# Fitting a nanobody to a DUF2795 domain

How do you cover a surface that puts greasy side chains right beside charged ones? This site on a DUF2795 domain-containing protein from the Terrabacteria group mixes leucine, methionine and alanine with histidine, glutamate and arginine. A binder has to bury the nonpolar parts without stripping water from polar groups that get no partner in return.

Target: MIMKQMWDKETQTHLREHMRWPATGKAILEACNLMAHVPEADRTRAKQKLNPTKTYRSVDDAMADLNR

Starting nanobody: QVQLQESGGGLVQAGGSLRLSCAASGRTSRIVAMGWFRQAPGKEREFVAAISWLGSKTKYVDSVKGRFTISRDNSKNTVYLEMNSLKPEDTAVYYCGALRRFYGGLTNPEDYDYWGQGTQVTVSS

All structures here are predicted, and every binding verdict is computed from them rather than measured. Numbering is sequential along each chain, with no antibody scheme. Substitutions are always in the nanobody, and each step is compared with the parent, the best design so far.

## Step 1: G55K, Y103F, G104A

Introducing these substitutions lowers predicted affinity. In the parent, CDR2 Gly55 grazes target Leu34 and Ala36, CDR3 Tyr103 rests against target Arg20, and Gly104 skims the helix around target Glu30. The variant adds a charge, removes a hydroxyl and fills a little space. It has no reliable pose, and the causes cannot be separated.

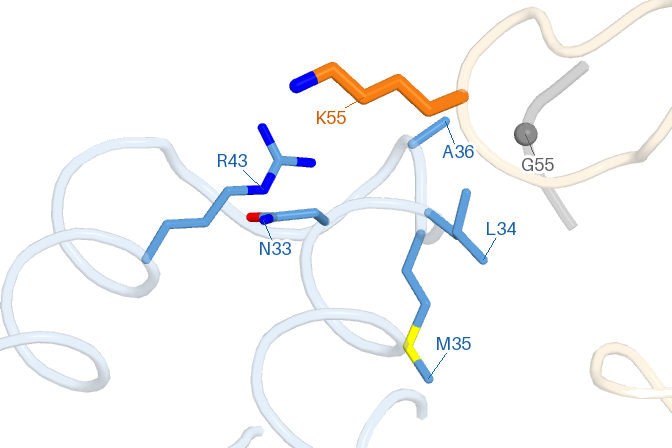
G55K near target Leu34, Met35 and Ala36, with the old side chain gray, the new one orange and target residues blue. Each close-up shows one of several predicted models, with close polar atoms joined by dashes; the text goes by what most predictions agree on, which may be fewer bonds.

## Step 2: Y103L

Y103L seems to hurt predicted binding. Tyrosine's contact with target Arg20 gives way to an uncertain pose. Leucine is wholly nonpolar, so it may be a poor neighbor for arginine's charged tip.

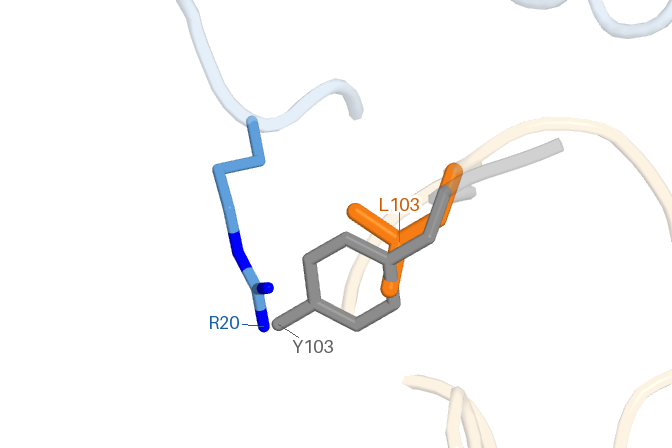
Y103L beside target Arg20.

## Step 3: S52N, K57H, F102I

With these substitutions, modelled binding weakens. In CDR2, Ser52 hydrogen-bonds to the backbone of target Leu34, and Lys57 leans on that residue. CDR3 Phe102 nestles against target Ala31, Leu34 and Met35, while its backbone hydrogen-bonds to those of His18 and Arg20. With all this disturbed together, the model cannot place the nanobody confidently.

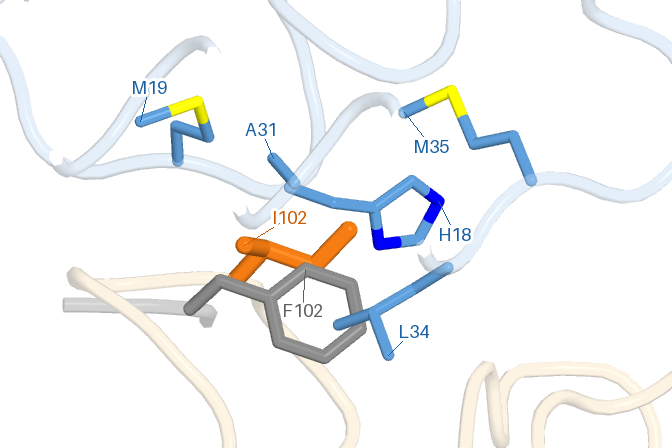
F102I among target His18, Ala31, Leu34 and Met35.

## Step 4: F102D

Introducing F102D lowers computed affinity, and no dependable pose remains. Aspartate could in principle keep the backbone hydrogen bonds, but burying a carboxylate against target Ala31, Leu34 and Met35 is probably costly.

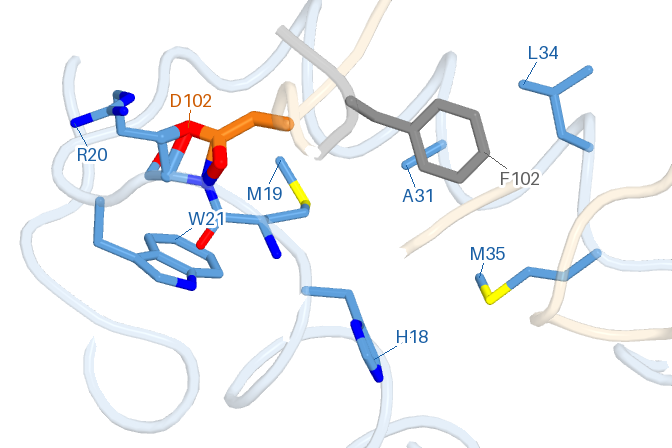
F102D near target Ala31, Leu34 and Met35.

## Step 5: L54I

L54I seems not to matter for predicted binding. Isoleucine keeps this CDR2 position against target His18 and Met35, though the backbone hydrogen bond to Ala36 disappears. Similar nonpolar bulk apparently suffices. The parent keeps Leu54.

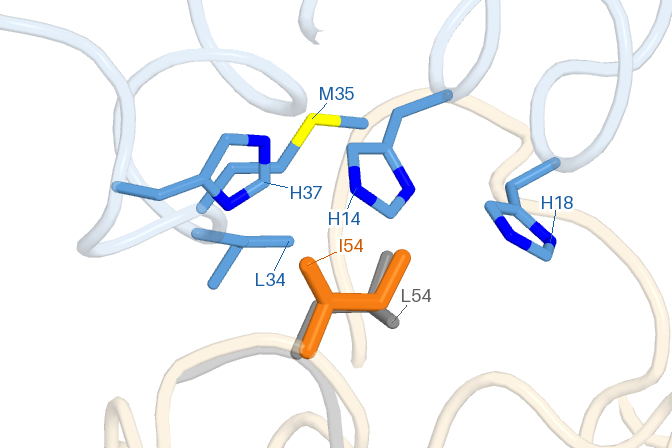
L54I beside target His18 and Met35.

## Step 6: Y103I, G105I, L106F

With this CDR3 set, predicted binding weakens. Besides Tyr103's contact with target Arg20, the parent has a hydrogen bond from the Gly105 backbone to target Glu30, and Leu106 against target Leu34. The variant's placement is unclear. Crowding is plausible, but no single substitution can be blamed.

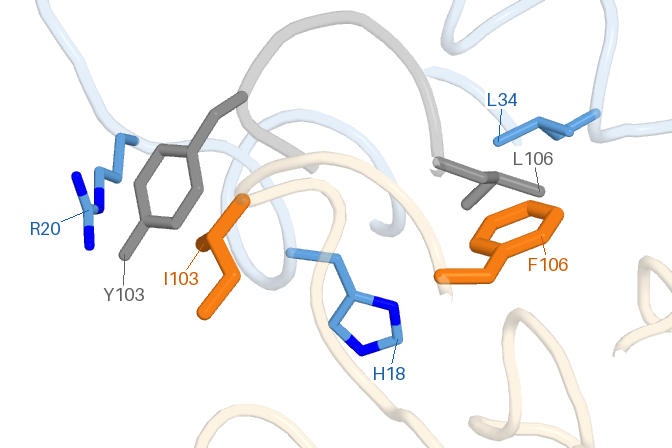
Y103I and L106F with target His18, Arg20 and Leu34.

## Step 7: G104Y

Introducing G104Y reduces expected affinity. Gly104 only brushes target Ala27, Glu30, Ala31 and Leu34, which can look like spare room. Yet tyrosine yields no trustworthy pose, suggesting that the loop passes too close to the helix or needs glycine's backbone freedom.

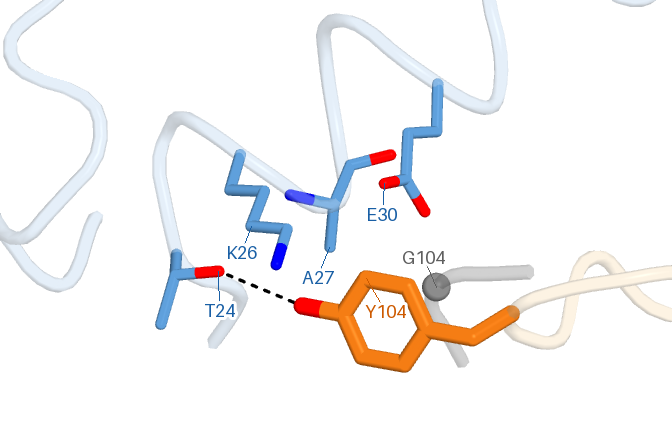
G104Y near target Ala27 and Glu30.

## Step 8: K57R

K57R appears to make little difference to predicted binding. Arginine keeps the charge and long stem of the lysine that lies against target Leu34. However, the variant's pose is uncertain, so this is weak evidence of equivalence. Lys57 stays.

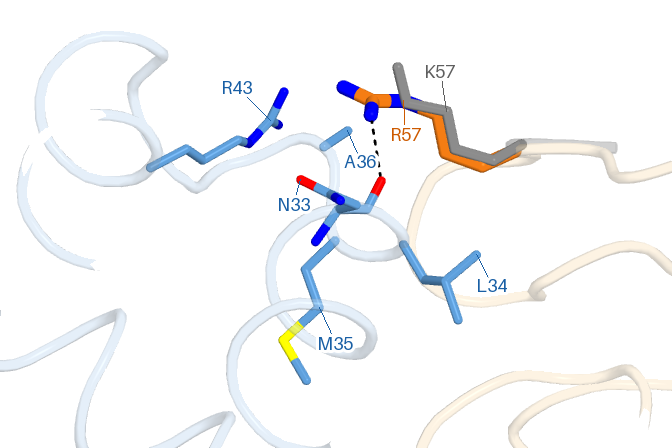
K57R near target Asn33 and Leu34.

## Step 9: F102M, G104S, G105R

With these substitutions, computed binding weakens. The ring against target Met35 becomes a flexible chain, and both glycines near target Glu30 gain side chains. Arginine might seem a natural partner for that glutamate, but no convincing pose emerges to support a salt bridge.

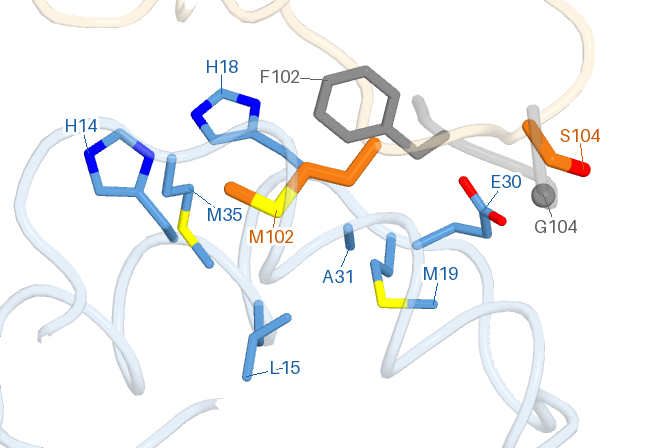
F102M and G104S near target Glu30, Ala31 and Met35.

## Step 10: S52L, L54I, G104R

Introducing this trio lowers modelled affinity and leaves the pose unresolved. L54I is about neutral alone, so suspicion falls on the others. Leu52 lacks the hydroxyl that bonds to the target's Leu34 backbone, and Arg104 puts bulk beside the helix.

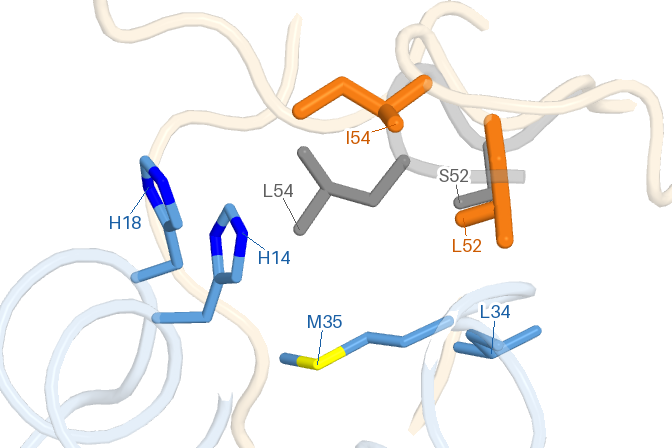
L54I and S52L, overlaid on the parent's pose, near target His18, Leu34 and Met35.

## Step 11: F102L

F102L seems to hurt predicted binding, and the model settles on no clear arrangement. Leucine is still hydrophobic, so greasiness alone looks insufficient. Phenylalanine's broad, flat ring probably fits target Ala31, Leu34 and Met35 better.

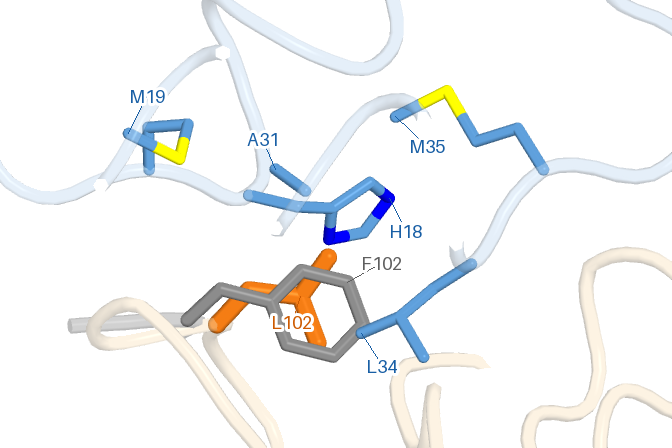
F102L among target Ala31, Leu34 and Met35.

## Step 12: G105E

With G105E, expected binding weakens. Gly105 offers its backbone to target Glu30, whereas the variant has no secure pose. A second carboxylate could repel Glu30, or any side chain might distort this turn.

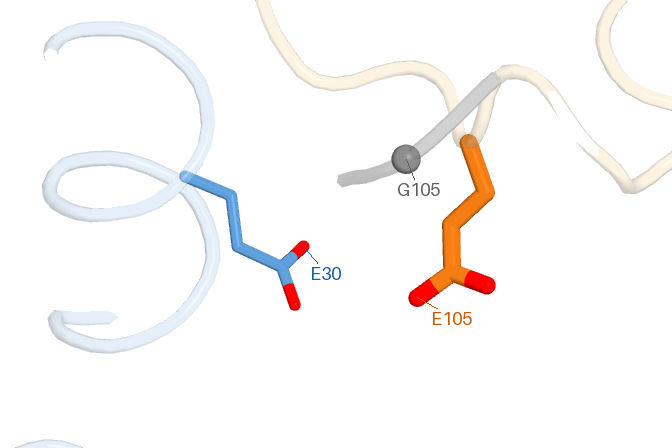
G105E, overlaid on the parent's pose, beside target Glu30.

## Step 13: K57I, R100E, F102Y

Introducing these substitutions lowers predicted affinity. They shorten the side chain against target Leu34, reverse a CDR3 charge at the fringe of target His18, and add a hydroxyl to the ring in the nonpolar patch. Without a credible pose, their contributions remain unknown.

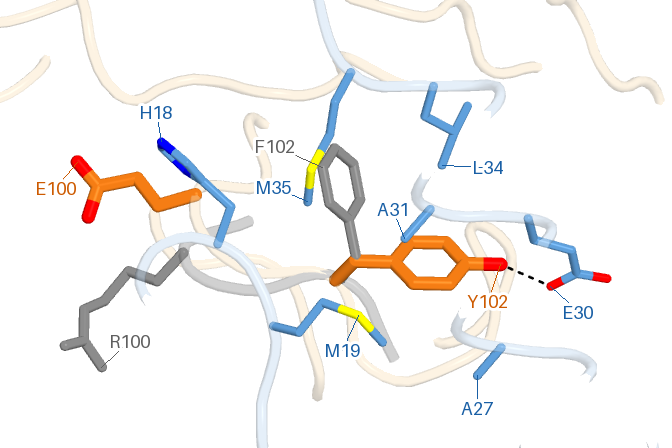
F102Y and R100E near target His18, Ala31, Leu34 and Met35.

## Step 14: W53L

W53L seems to help predicted binding. Neither tryptophan nor leucine at this CDR2 position touches the target consistently, so contacts do not explain the gain. An effect on loop shape is one possibility. Leu53 joins the parent.

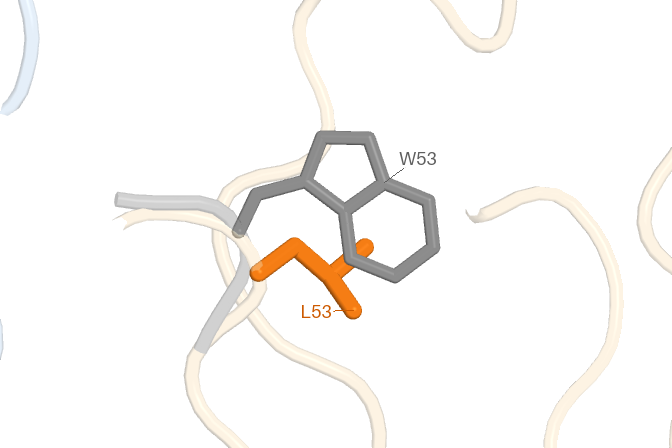
W53L, with no target residue close enough to draw.

## Step 15: Y103L, G105L, L106V

With these substitutions, modelled binding weakens and the pose becomes doubtful. Y103L, beside target Arg20, is already unfavorable alone in the earlier parent. Here it comes with added bulk near target Glu30 and a shorter reach toward Leu34.

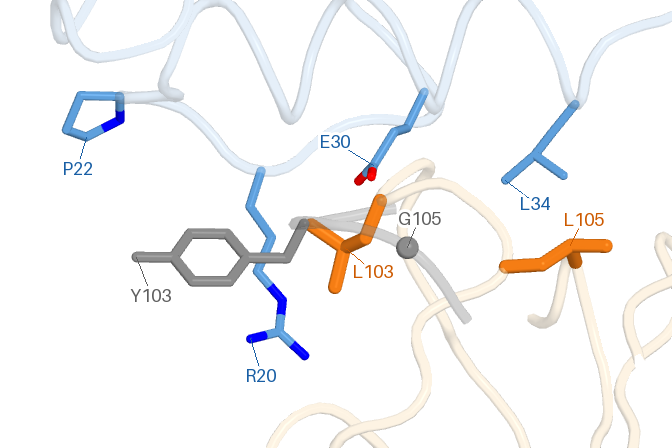
Y103L and G105L, overlaid on the parent's pose, near target Arg20 and Glu30.

## Step 16: Y103S

Introducing Y103S raises predicted affinity. Serine keeps tyrosine's contact with target Arg20 and adds a hydrogen bond to it, although the nanobody's Asp111 loses its backbone hydrogen bond to that arginine. Given the result with leucine, a well-placed hydroxyl seems more useful than nonpolar bulk. Ser103 is carried forward.

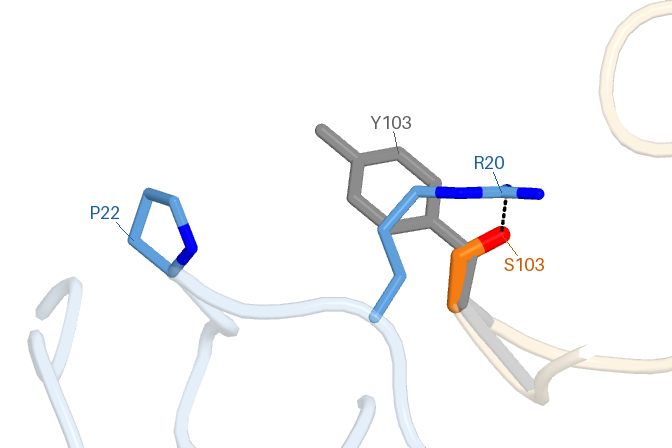
Y103S with target Arg20 and Pro22.

## Step 17: G55I, L99M, R101L

Together, these seem to help computed binding. Ile55 lies against target Leu34, Met35 and Ala36, a patch that glycine hardly reaches. Leu101 keeps arginine's contacts with target His18, Met19 and Arg20 without its positive charge. Position 99 makes no lasting contact before or after.

There are costs. Leu54 loses its backbone bond to target Ala36, Lys57 leaves Leu34, and Ser103 keeps only its hydrogen bond to Arg20. The nanobody's Arg100 also approaches the like-charged Arg20. Better nonpolar coverage may outweigh all this, but no substitution is tested alone. All three enter the parent.

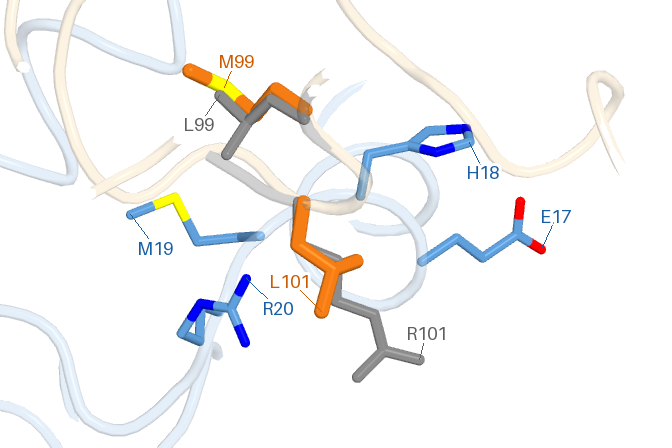
R101L and L99M near target His18, Met19 and Arg20.

## Step 18: G104H

With G104H, predicted binding weakens. Glycine's light contacts with target Met19 and the helix around Glu30 vanish, and histidine makes no stable replacement. Neighboring Ser103 also loses its hydrogen bond to target Arg20, suggesting that the larger residue shifts the loop.

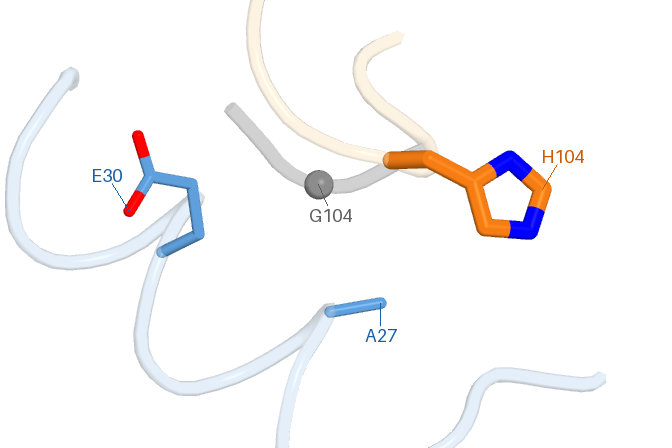
G104H near target Ala27 and Glu30.

## Step 19: V32R, L54F, S103T

Introducing these substitutions sharply lowers predicted affinity, leaving no believable pose. CDR1 Val32 and CDR2 Leu54 both touch target His18, so enlarging them together may crowd it. Threonine keeps a hydroxyl for target Arg20 but adds a branch. Any of these could contribute.

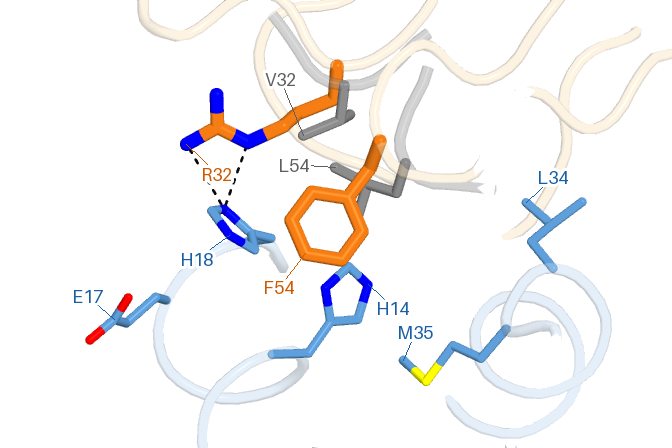
L54F and V32R near target Glu17, His18 and Met35.

## The resulting design

The best design overall carries W53L, G55I, L99M, R101L and Y103S. Its predicted binding is far better than the starting nanobody's, and its interface is confidently modelled.

Final nanobody: QVQLQESGGGLVQAGGSLRLSCAASGRTSRIVAMGWFRQAPGKEREFVAAISLLISKTKYVDSVKGRFTISRDNSKNTVYLEMNSLKPEDTAVYYCGAMRLFSGGLTNPEDYDYWGQGTQVTVSS

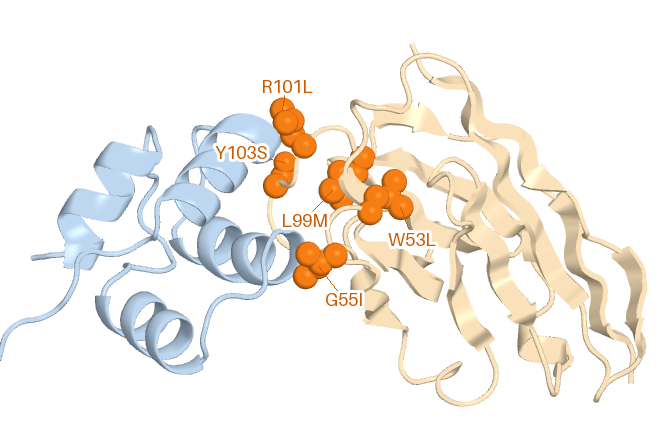
The final complex, with the target pale blue, the nanobody pale orange and the changed side chains as orange spheres.

## What this target wants

The predictions favor nonpolar cover over target His18 and the Ala31, Leu34, Met35 patch. Nanobody Phe102 is central, combining a fitted ring with backbone hydrogen bonds, and neither leucine nor aspartate replaces it. Val32, Leu54, Ile55, Leu101 and Leu106 surround it with aliphatic side chains, though the support for Ile55 and Leu101 comes from a combined step. Away from the interface, leucine is favored over tryptophan at 53.

At the polar edges, the models favor small hydrogen-bonding partners: Ser52 for the target's Leu34 backbone, Ser103 for Arg20, and the Gly105 backbone for Glu30. Nanobody Asp113 also forms a salt bridge with Arg20 in the final model, while nearby Arg100 remains a possible source of repulsion.

The predictions argue against charge in place of Phe102, purely nonpolar residues at 103, and filling in Gly104 or Gly105. Every variant that replaces either glycine is predicted to bind less well, although only large or charged replacements are tested alone.